# Design review of an antibody Fv against a halobacterial MarR family protein

An arginine on a loop between two strands is the most distinctive residue of this site on the target, a MarR family protein from Halobacteria. The site also takes in those strands and the neighbouring helices. All structures here are computed, and every effect on binding is a judgement drawn from how a structure predictor rates the interface, not a measurement.

Target sequence: MTEQRESRHDEGATADRATDVLSELGHETDREILMILVAESPLHIMDIARTADRHPITIDQTCARLYEHGQIHPVGRGLYEITDDGKRRIGDDSET

Starting Fv: VH: EVQLVQSGAEVKKPGESLKISCKGSGYTFTNYWIGWVRQMPGKGLEWMGDIFPGSGGTTYSEKFKVQVTISADKSISTAYLQWSSLKASDTAMYYCARVNFPPGSFSQGYFDYWGQGTLVTVSS VL: DIVMTQTPLSLSVTPGQPASISCRSSQSVLNFYGIYQLHWYLQKPGQSPQLLIYKASNRASGVPDRFSGSGSGTDFTLKISRVEAEDVGVYYCSQELHPPLTFGQGTKVEIK

Here is the predicted structure of the unmutated complex.
Amino acid sequence: MTEQRESRHDEGATADRATDVLSELGHETDREILMILVAESPLHIMDIARTADRHPITIDQTCARLYEHGQIHPVGRGLYEITDDGKRRIGDDSET
Amino acid sequence: EVQLVQSGAEVKKPGESLKISCKGSGYTFTNYWIGWVRQMPGKGLEWMGDIFPGSGGTTYSEKFKVQVTISADKSISTAYLQWSSLKASDTAMYYCARVNFPPGSFSQGYFDYWGQGTLVTVSS
Amino acid sequence: DIVMTQTPLSLSVTPGQPASISCRSSQSVLNFYGIYQLHWYLQKPGQSPQLLIYKASNRASGVPDRFSGSGSGTDFTLKISRVEAEDVGVYYCSQELHPPLTFGQGTKVEIK
Repeated sequence: MTEQRESRHDEGATADRATDVLSELGHETDREILMILVAESPLHIMDIARTADRHPITIDQTCARLYEHGQIHPVGRGLYEITDDGKRRIGDDSET
Repeated sequence: EVQLVQSGAEVKKPGESLKISCKGSGYTFTNYWIGWVRQMPGKGLEWMGDIFPGSGGTTYSEKFKVQVTISADKSISTAYLQWSSLKASDTAMYYCARVNFPPGSFSQGYFDYWGQGTLVTVSS
Repeated sequence: DIVMTQTPLSLSVTPGQPASISCRSSQSVLNFYGIYQLHWYLQKPGQSPQLLIYKASNRASGVPDRFSGSGSGTDFTLKISRVEAEDVGVYYCSQELHPPLTFGQGTKVEIK
């Protein structure tokens, strides 16, 4: 019943480091979702959240960003599949 | 500025096919879901289904899934509702409506702009 | 399917008086953000529906502040603090969290 909200810390102390950590976490989550969708597509956001073991809010926000960058697109309400651009990002980044 | 303009009223006989249209303007058509809503004479609103023109992905109400086809042509910013064989019980007003985003990832949107409606009359 | 039940189905109001419309959902319409996917639409006579309130309590652009939405759990209310002649029409609540998206039966508001 209760949803857990991730607290945002005050940025006054080390905004530059906080930005780096958030950027790294965002990039890692992006890759994680793209890898999941490469393996099985299309998937509902709740199935992605379960597979990634992450909160559905995190997945929803990441999917919005991936969609904005053309790397996934919705094929039903809450149902996503990876695009050719998303596959390209995974292929390029994972390798060599 | 956002507008949804629907095709004109139709008078049809049972068994005929029909395709009605909804043209969106004033926004990026491929970035928003378009829903279809039926209103039978003197009755309330019924959601029929949605389409995301950017991918062609659709979600149907089970009630309407085998009765109609929802499609879009993104090159002309137009969504369609189509019957292969009309019945007298299809007589109704049909609205298209835009879902005010966001991502469409799950039902966080609401219908913010509506077309003017297309009256479909099916009688023998 | 989530059933949306409106009461009353018809409401006759003296101009300038308040009006209140109840909407009850058969199950939760709360999303993972803690936001109710519960909306209100007004269909004025001869017109298309128009968005009035979204996410239980937010007024759509251009909607006068005499309209307010509230509620929690499965019970939601639309209030009009002072009904005006232009407020006549049929008011629908809707849930848009779980397909199929569903509407209440509508509440017809008229001036007496």

Binder residues carry the prefix H: for the heavy chain or L: for the light chain. Target residues have no prefix, so the arginine is R77, and H73 is a target histidine. Numbering runs sequentially along each chain and follows no antibody scheme.

In the starting model, R77 forms a salt bridge with H:D50 and lies against L:L101. H:W33, H:F52 and H:S55 line the strand from H73 to G76, while H:N31 and H:F52 reach Y67. Over the helices, H:F106, L:F32 and L:Y33 together cover I45, M46, P56, I57 and D60, and both H:S105 and L:Y33 hydrogen-bond to D60. Each candidate is compared with the working design, the best one so far, which at first is this Fv.

1. H:W33Q, H:F52Y and H:S55T together give a poorer predicted binder. In the working design, H:W33 rests on P74 and G76, H:F52 on Y67 and P74, and H:S55 touches H73 while hydrogen-bonding to the P74 backbone. The candidate cannot be placed reliably on the target, so its contacts are unknown. Changing so much of the surface facing the strand may spoil the fit, but no single mutation can be blamed. None is kept.

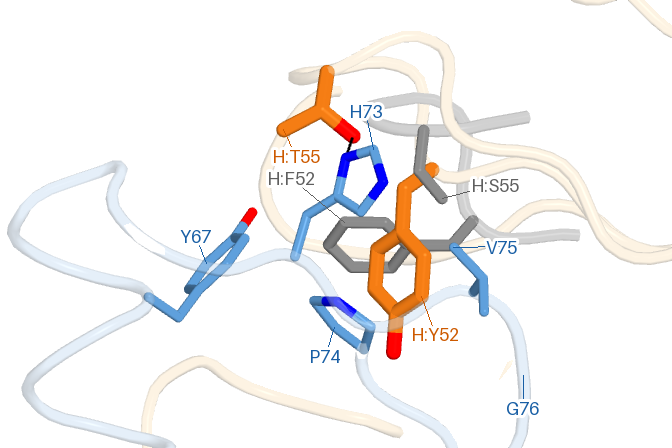
H:F52Y and H:S55T are shown with Y67 and H73 to G76, with old side chains in gray, new ones in orange and target residues in blue. In every panel, a dashed line is a polar contact in that particular model; the text counts only contacts that most of the models share.

2. H:N31S leaves predicted affinity about the same. The CDR-H1 asparagine hydrogen-bonds to Y67, whereas the shorter serine only grazes it, and L:L101 also loses its contact with R77. The bond to Y67 therefore seems to contribute little. The starting Fv remains the working design.

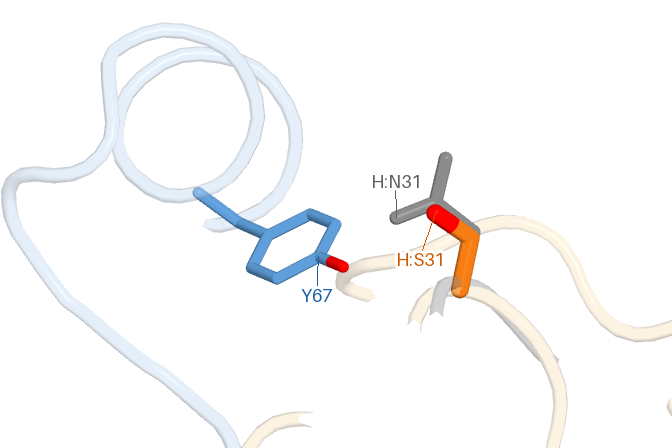
H:N31S is shown beside Y67.

3. L:L101Y, in CDR-L3, is expected to enhance affinity. Both side chains lie against R77, but a flat aromatic ring can offer a guanidinium group a cation–π interaction that leucine cannot. The pose also shifts: H:F101 meets R77, H:W33 reaches V75, and H:T59 bonds to the V75 backbone, while H:N31 loses its bond to Y67. The gain may come from the ring, the new seating or both. The mutation is carried forward.

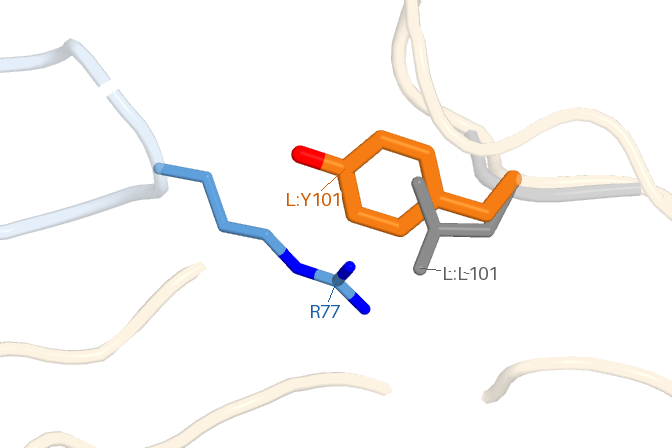
L:L101Y is shown at R77, with the old binder laid onto the new pose.

4. With H:W33M, the Fv is a better predicted binder. The CDR-H1 tryptophan covers P74, V75 and G76, while methionine lies further along, on G76 and R77. A slim, flexible side chain plausibly follows this turn more closely than a rigid indole does. The improvement comes even though H:F52 leaves Y67 and H:T59 loses its bond to V75. H:M33 joins the working design.

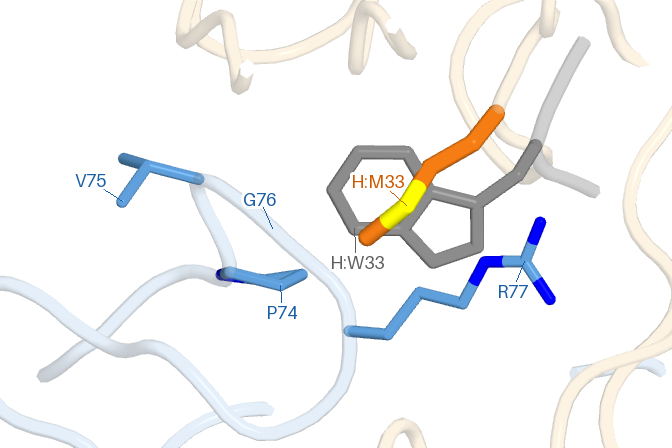
H:W33M is shown with P74, V75, G76 and R77.

5. H:S105T is expected to have little effect on affinity. Serine and threonine both hydrogen-bond to D60 from this CDR-H3 position. The carboxylate keeps its hydroxyl partner, and the added methyl group apparently neither helps nor hinders. The working design retains serine.

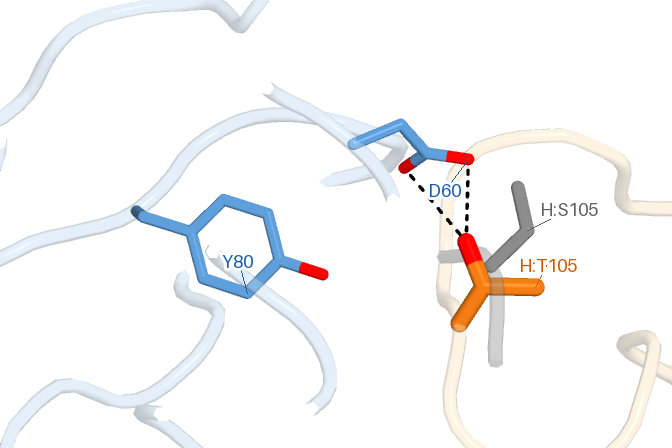
H:S105T is shown with D60 and Y80.

6. Combining H:T59I, H:G109Y and L:Y101D is expected to reduce affinity greatly. H:I59 settles on G76 and R77, where threonine made only glancing contact with the target. H:Y109 lies against R77 and bonds to the G78 backbone, replacing the glycine's backbone bond to R77, and L:D101 trades ring packing for a salt bridge to R77. Elsewhere H:F106 gains I45 and L:E96 gains a backbone bond to R77, but H:M33 loses G76, H:V99 loses R77 and H:S105 loses D60. The new contacts look attractive, yet they may crowd an arginine that is already well enclosed. The individual effects cannot be separated, and all three mutations are dropped.

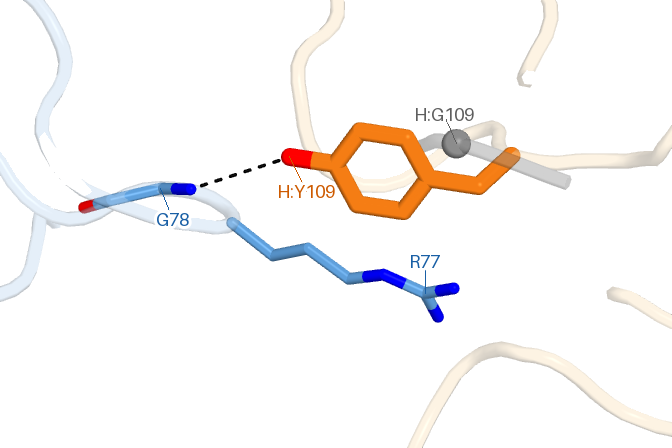
H:G109Y is shown with R77 and G78.

7. L:E96Q makes a far poorer predicted binder. In the working design, this CDR-L3 glutamate forms a salt bridge with R77. Glutamine has nearly the same shape and still hydrogen-bonds to the arginine, which points to the missing charge as the main cause. The effect also spreads to the helices, where H:S105 loses its bond to D60 and L:F32 comes away from I45. The glutamate stays.

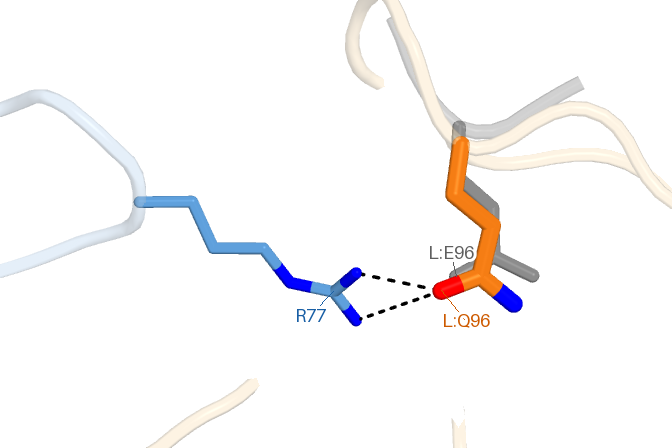
L:E96Q is shown beside R77.

8. The candidate carrying H:V99T, H:G104L and L:Y101L is a poorer predicted binder. H:T99 swaps valine's nonpolar contact with R77 for a hydrogen bond. H:L104 reaches A64, Y67 and E68, where glycine only skims D60 and A64. L:L101 still touches R77 but lacks the ring, and the backbone bond from H:G109 to R77 disappears. Extra helix coverage seems unable to offset a disturbed arginine pocket, although the share of each mutation is unknown. The working design is unchanged.

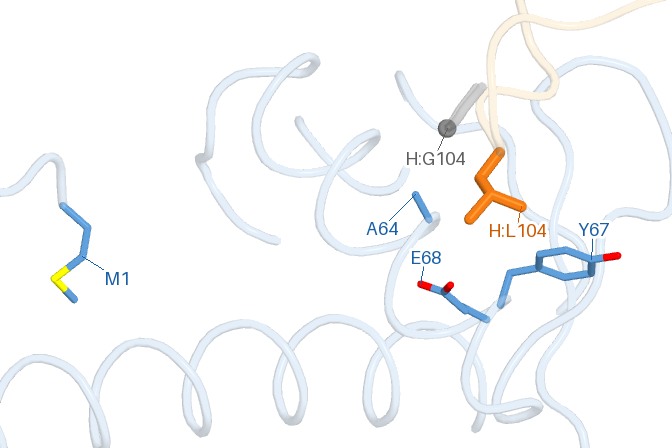
H:G104L is shown with A64, Y67 and E68.

9. Together, H:N31S, H:S107Y and L:N31D are expected to enhance affinity. H:S107 only brushes D60, R77 and G78, whereas tyrosine is large enough to lie against H44 and I45. Neither H:S31 nor L:D31 holds a lasting contact with the target. Elsewhere H:M33 adds P74, H:F52 returns to Y67, and the H:F106 backbone bonds to Y80. The tyrosine makes the most visible difference, but it is not tested alone, so the gain belongs to the set. All three are carried forward.

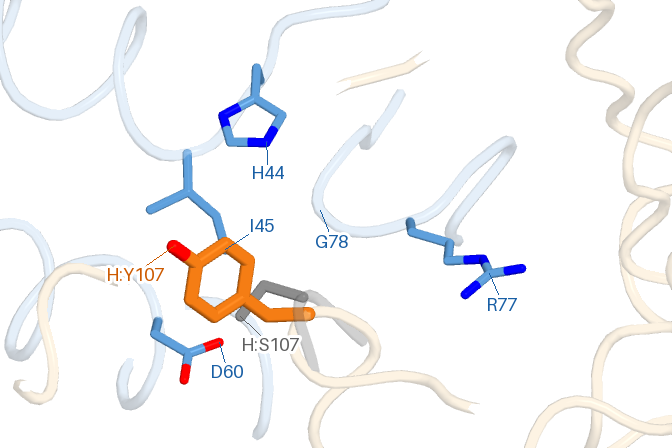
H:S107Y is shown with H44, I45, D60, R77 and G78.

10. H:F111R is expected to reduce affinity sharply. The CDR-H3 phenylalanine has only marginal contact with R77, but its replacement puts a positive charge close to that arginine. Repulsion is the likely cause, perhaps along with lost packing inside the Fv. H:M33 loses P74, H:F52 loses Y67, and the main-chain bond between H:T58 and V75 breaks. The phenylalanine is retained.

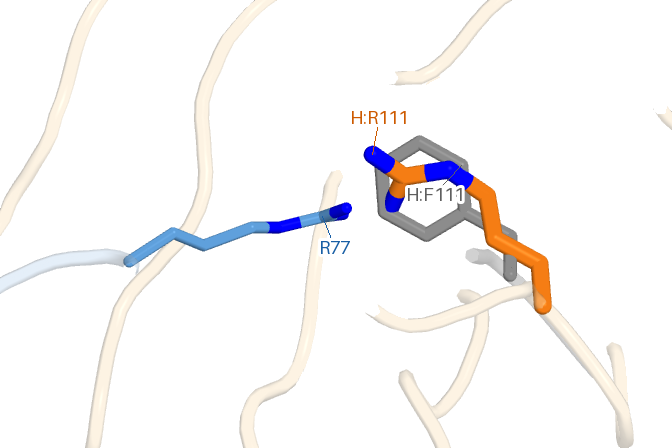
H:F111R is shown near R77.

11. H:P103G yields neither a better nor a poorer predicted binder. Neither residue keeps a contact with the target, and CDR-H3 appears to tolerate the extra backbone freedom of glycine here. Proline remains in the working design.

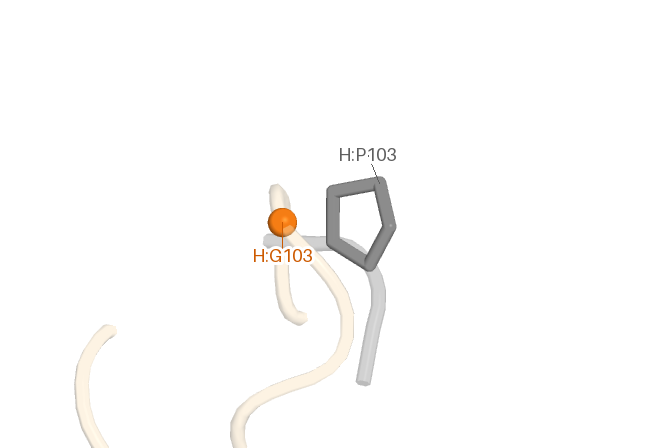
H:P103G is shown with no target residue close enough to be drawn.

12. With H:F106A, the candidate is a poorer predicted binder. In the working design, the ring now sits against Y67, P74 and Y80, and the residue's backbone bonds to G78 and Y80. Alanine keeps only faint contact with D60, R77, G78 and Y80. H:M33 also loses P74, H:F101 loses R77, and H:T58 loses its bond to V75. This suggests that the ring both fills a nonpolar patch and steadies the surrounding loops. H:F106 stays.

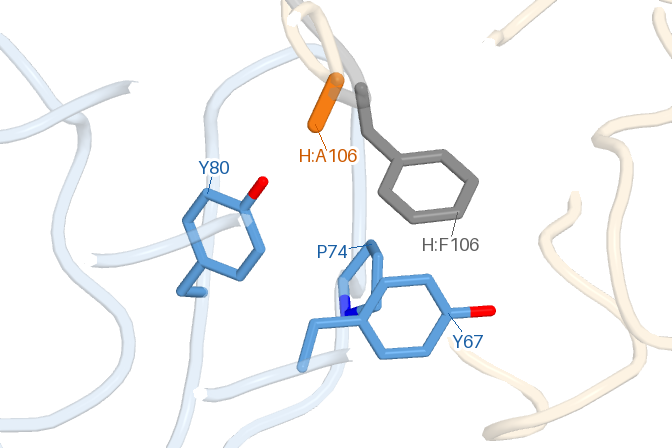
H:F106A is shown with Y67, P74 and Y80.

13. H:M33Q, H:Y107S and L:Y33R, made together, are expected to reduce affinity. H:Q33 hydrogen-bonds to R77 but gives up methionine's packing on P74, G76 and R77, and H:S107 no longer covers H44 and I45. L:R33 keeps the contact with I57 and replaces tyrosine's packing and hydrogen bond at D60 with a salt bridge. H:F52 moves from Y67 toward V75 and G76, and the backbone bonds from H:T58 to V75 and from H:F106 to Y80 are lost. The new polar contacts apparently do not repay these losses, though no mutation is isolated. The set is discarded.

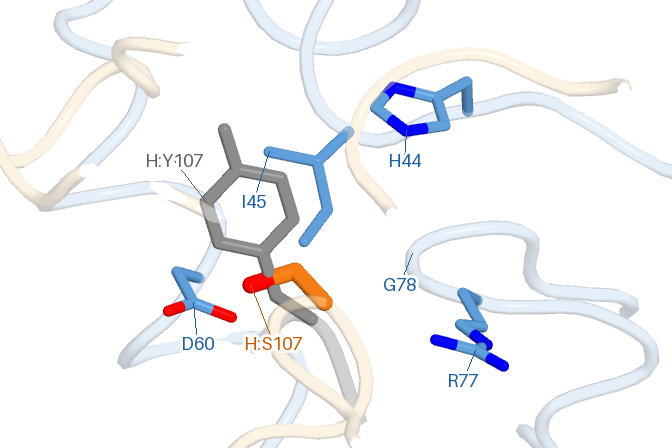
H:Y107S is shown with H44, I45, D60, R77 and G78.

14. On its own, L:Y101L gives a poorer predicted binder. Leucine still touches R77, but H:M33 slips off P74 and H:F52 off Y67. This reversal agrees with candidate 3 and suggests that tyrosine helps seat the whole Fv as well as suiting the arginine. The same mutation may account for part of the decline in candidate 8. Tyrosine is kept.

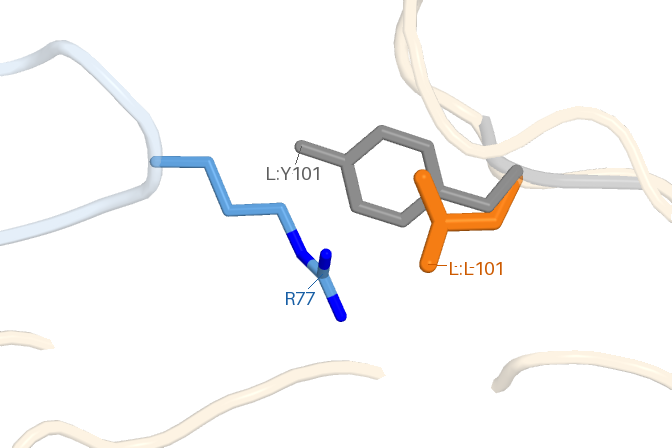
L:Y101L is shown at R77, with the old binder laid onto the new pose.

15. H:S55D, in CDR-H2, is expected to reduce affinity. Both residues touch H73, but aspartate hydrogen-bonds to that histidine in place of serine's bond to the P74 backbone. The backbone bond from H:F106 to Y80 is lost too. A hydroxyl can donate a hydrogen bond to a backbone carbonyl and a carboxylate cannot, which may explain the preference. The working design keeps serine.

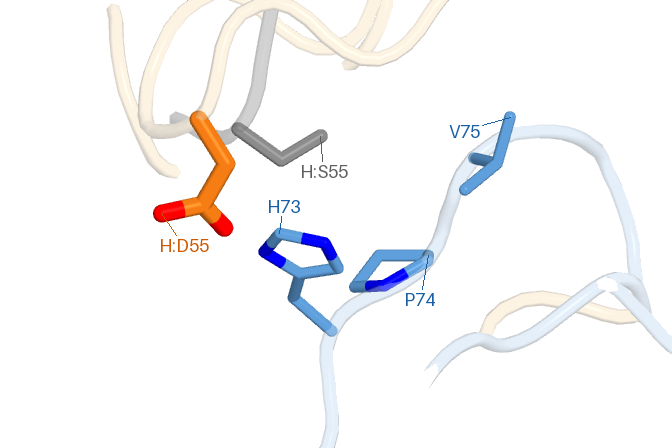
H:S55D is shown with H73, P74 and V75.

16. H:G57M, H:F111W and L:Y33M together make a far poorer predicted binder. Beforehand, H:G57 lies at the fringe of V75 and H:F111 at the fringe of R77, while L:Y33 covers I57 and D60 and hydrogen-bonds to the latter. The candidate has no dependable modelled pose, so new contacts cannot explain the result. Added bulk in the heavy chain and loss of the tyrosine's bond are both possible causes. None of these mutations is adopted.

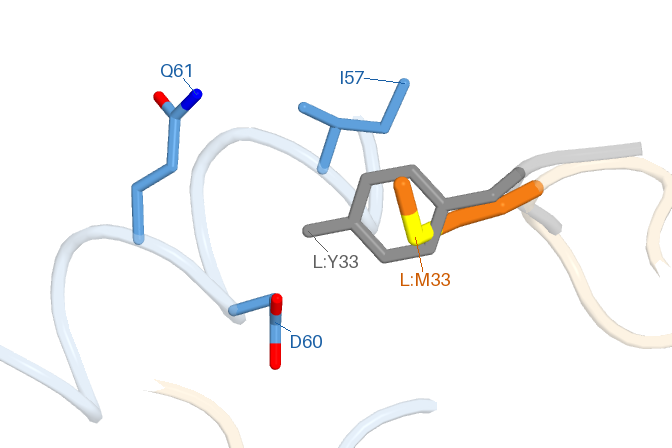
L:Y33M is shown with I57, D60 and Q61.

The best design overall is candidate 9, which differs from the start by H:N31S, H:W33M, H:S107Y, L:N31D and L:L101Y. It is a far better predicted binder than the starting Fv, and its interface is modelled with confidence.

Final Fv: VH: EVQLVQSGAEVKKPGESLKISCKGSGYTFTSYMIGWVRQMPGKGLEWMGDIFPGSGGTTYSEKFKVQVTISADKSISTAYLQWSSLKASDTAMYYCARVNFPPGSFYQGYFDYWGQGTLVTVSS VL: DIVMTQTPLSLSVTPGQPASISCRSSQSVLDFYGIYQLHWYLQKPGQSPQLLIYKASNRASGVPDRFSGSGSGTDFTLKISRVEAEDVGVYYCSQELHPPYTFGQGTKVEIK

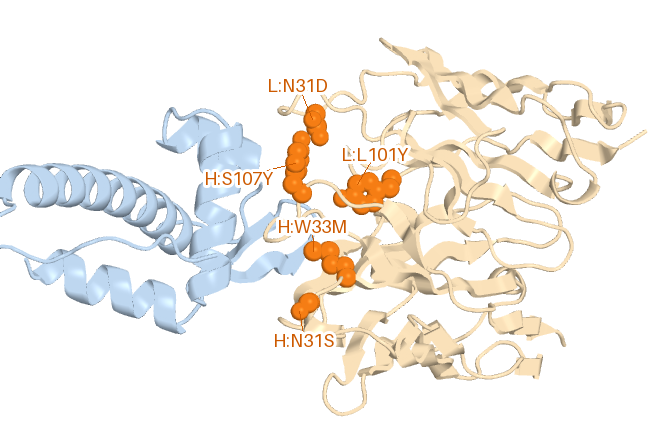
The whole final complex is shown with the target in pale blue, the binder in pale orange and the side chains that differ from the start as orange spheres.

Above all, the predictions favor a pocket around R77 that combines negative charge with aromatic and nonpolar walls. H:D50 and L:E96 supply the charge, H:M33, H:V99, H:F101 and L:Y101 form the walls, and H:G109 adds a backbone hydrogen bond. Single mutations support glutamate over glutamine at L:96, tyrosine over leucine at L:101, and methionine over tryptophan at H:33.

Around that pocket, they favor an aromatic ring at H:106 against Y67, P74 and Y80, and a small hydrogen-bond donor at H:55 for the P74 backbone. H:F52 and the H:T58 backbone complete the hold on the strand. Toward the helices, L:F32 and L:Y33 cover the surface around I57 and D60, and either serine or threonine at H:105 gives D60 a hydroxyl partner. Tyrosine at H:107 appears to suit H44 and I45, though that evidence comes only from combined mutations.

The predictions argue against placing a positive charge beside R77, neutralizing L:E96, shrinking H:F106 or putting an acid at H:55. They also give little reason to pursue new polar contacts at the expense of existing packing, since the combinations that make this trade are all poorer predicted binders.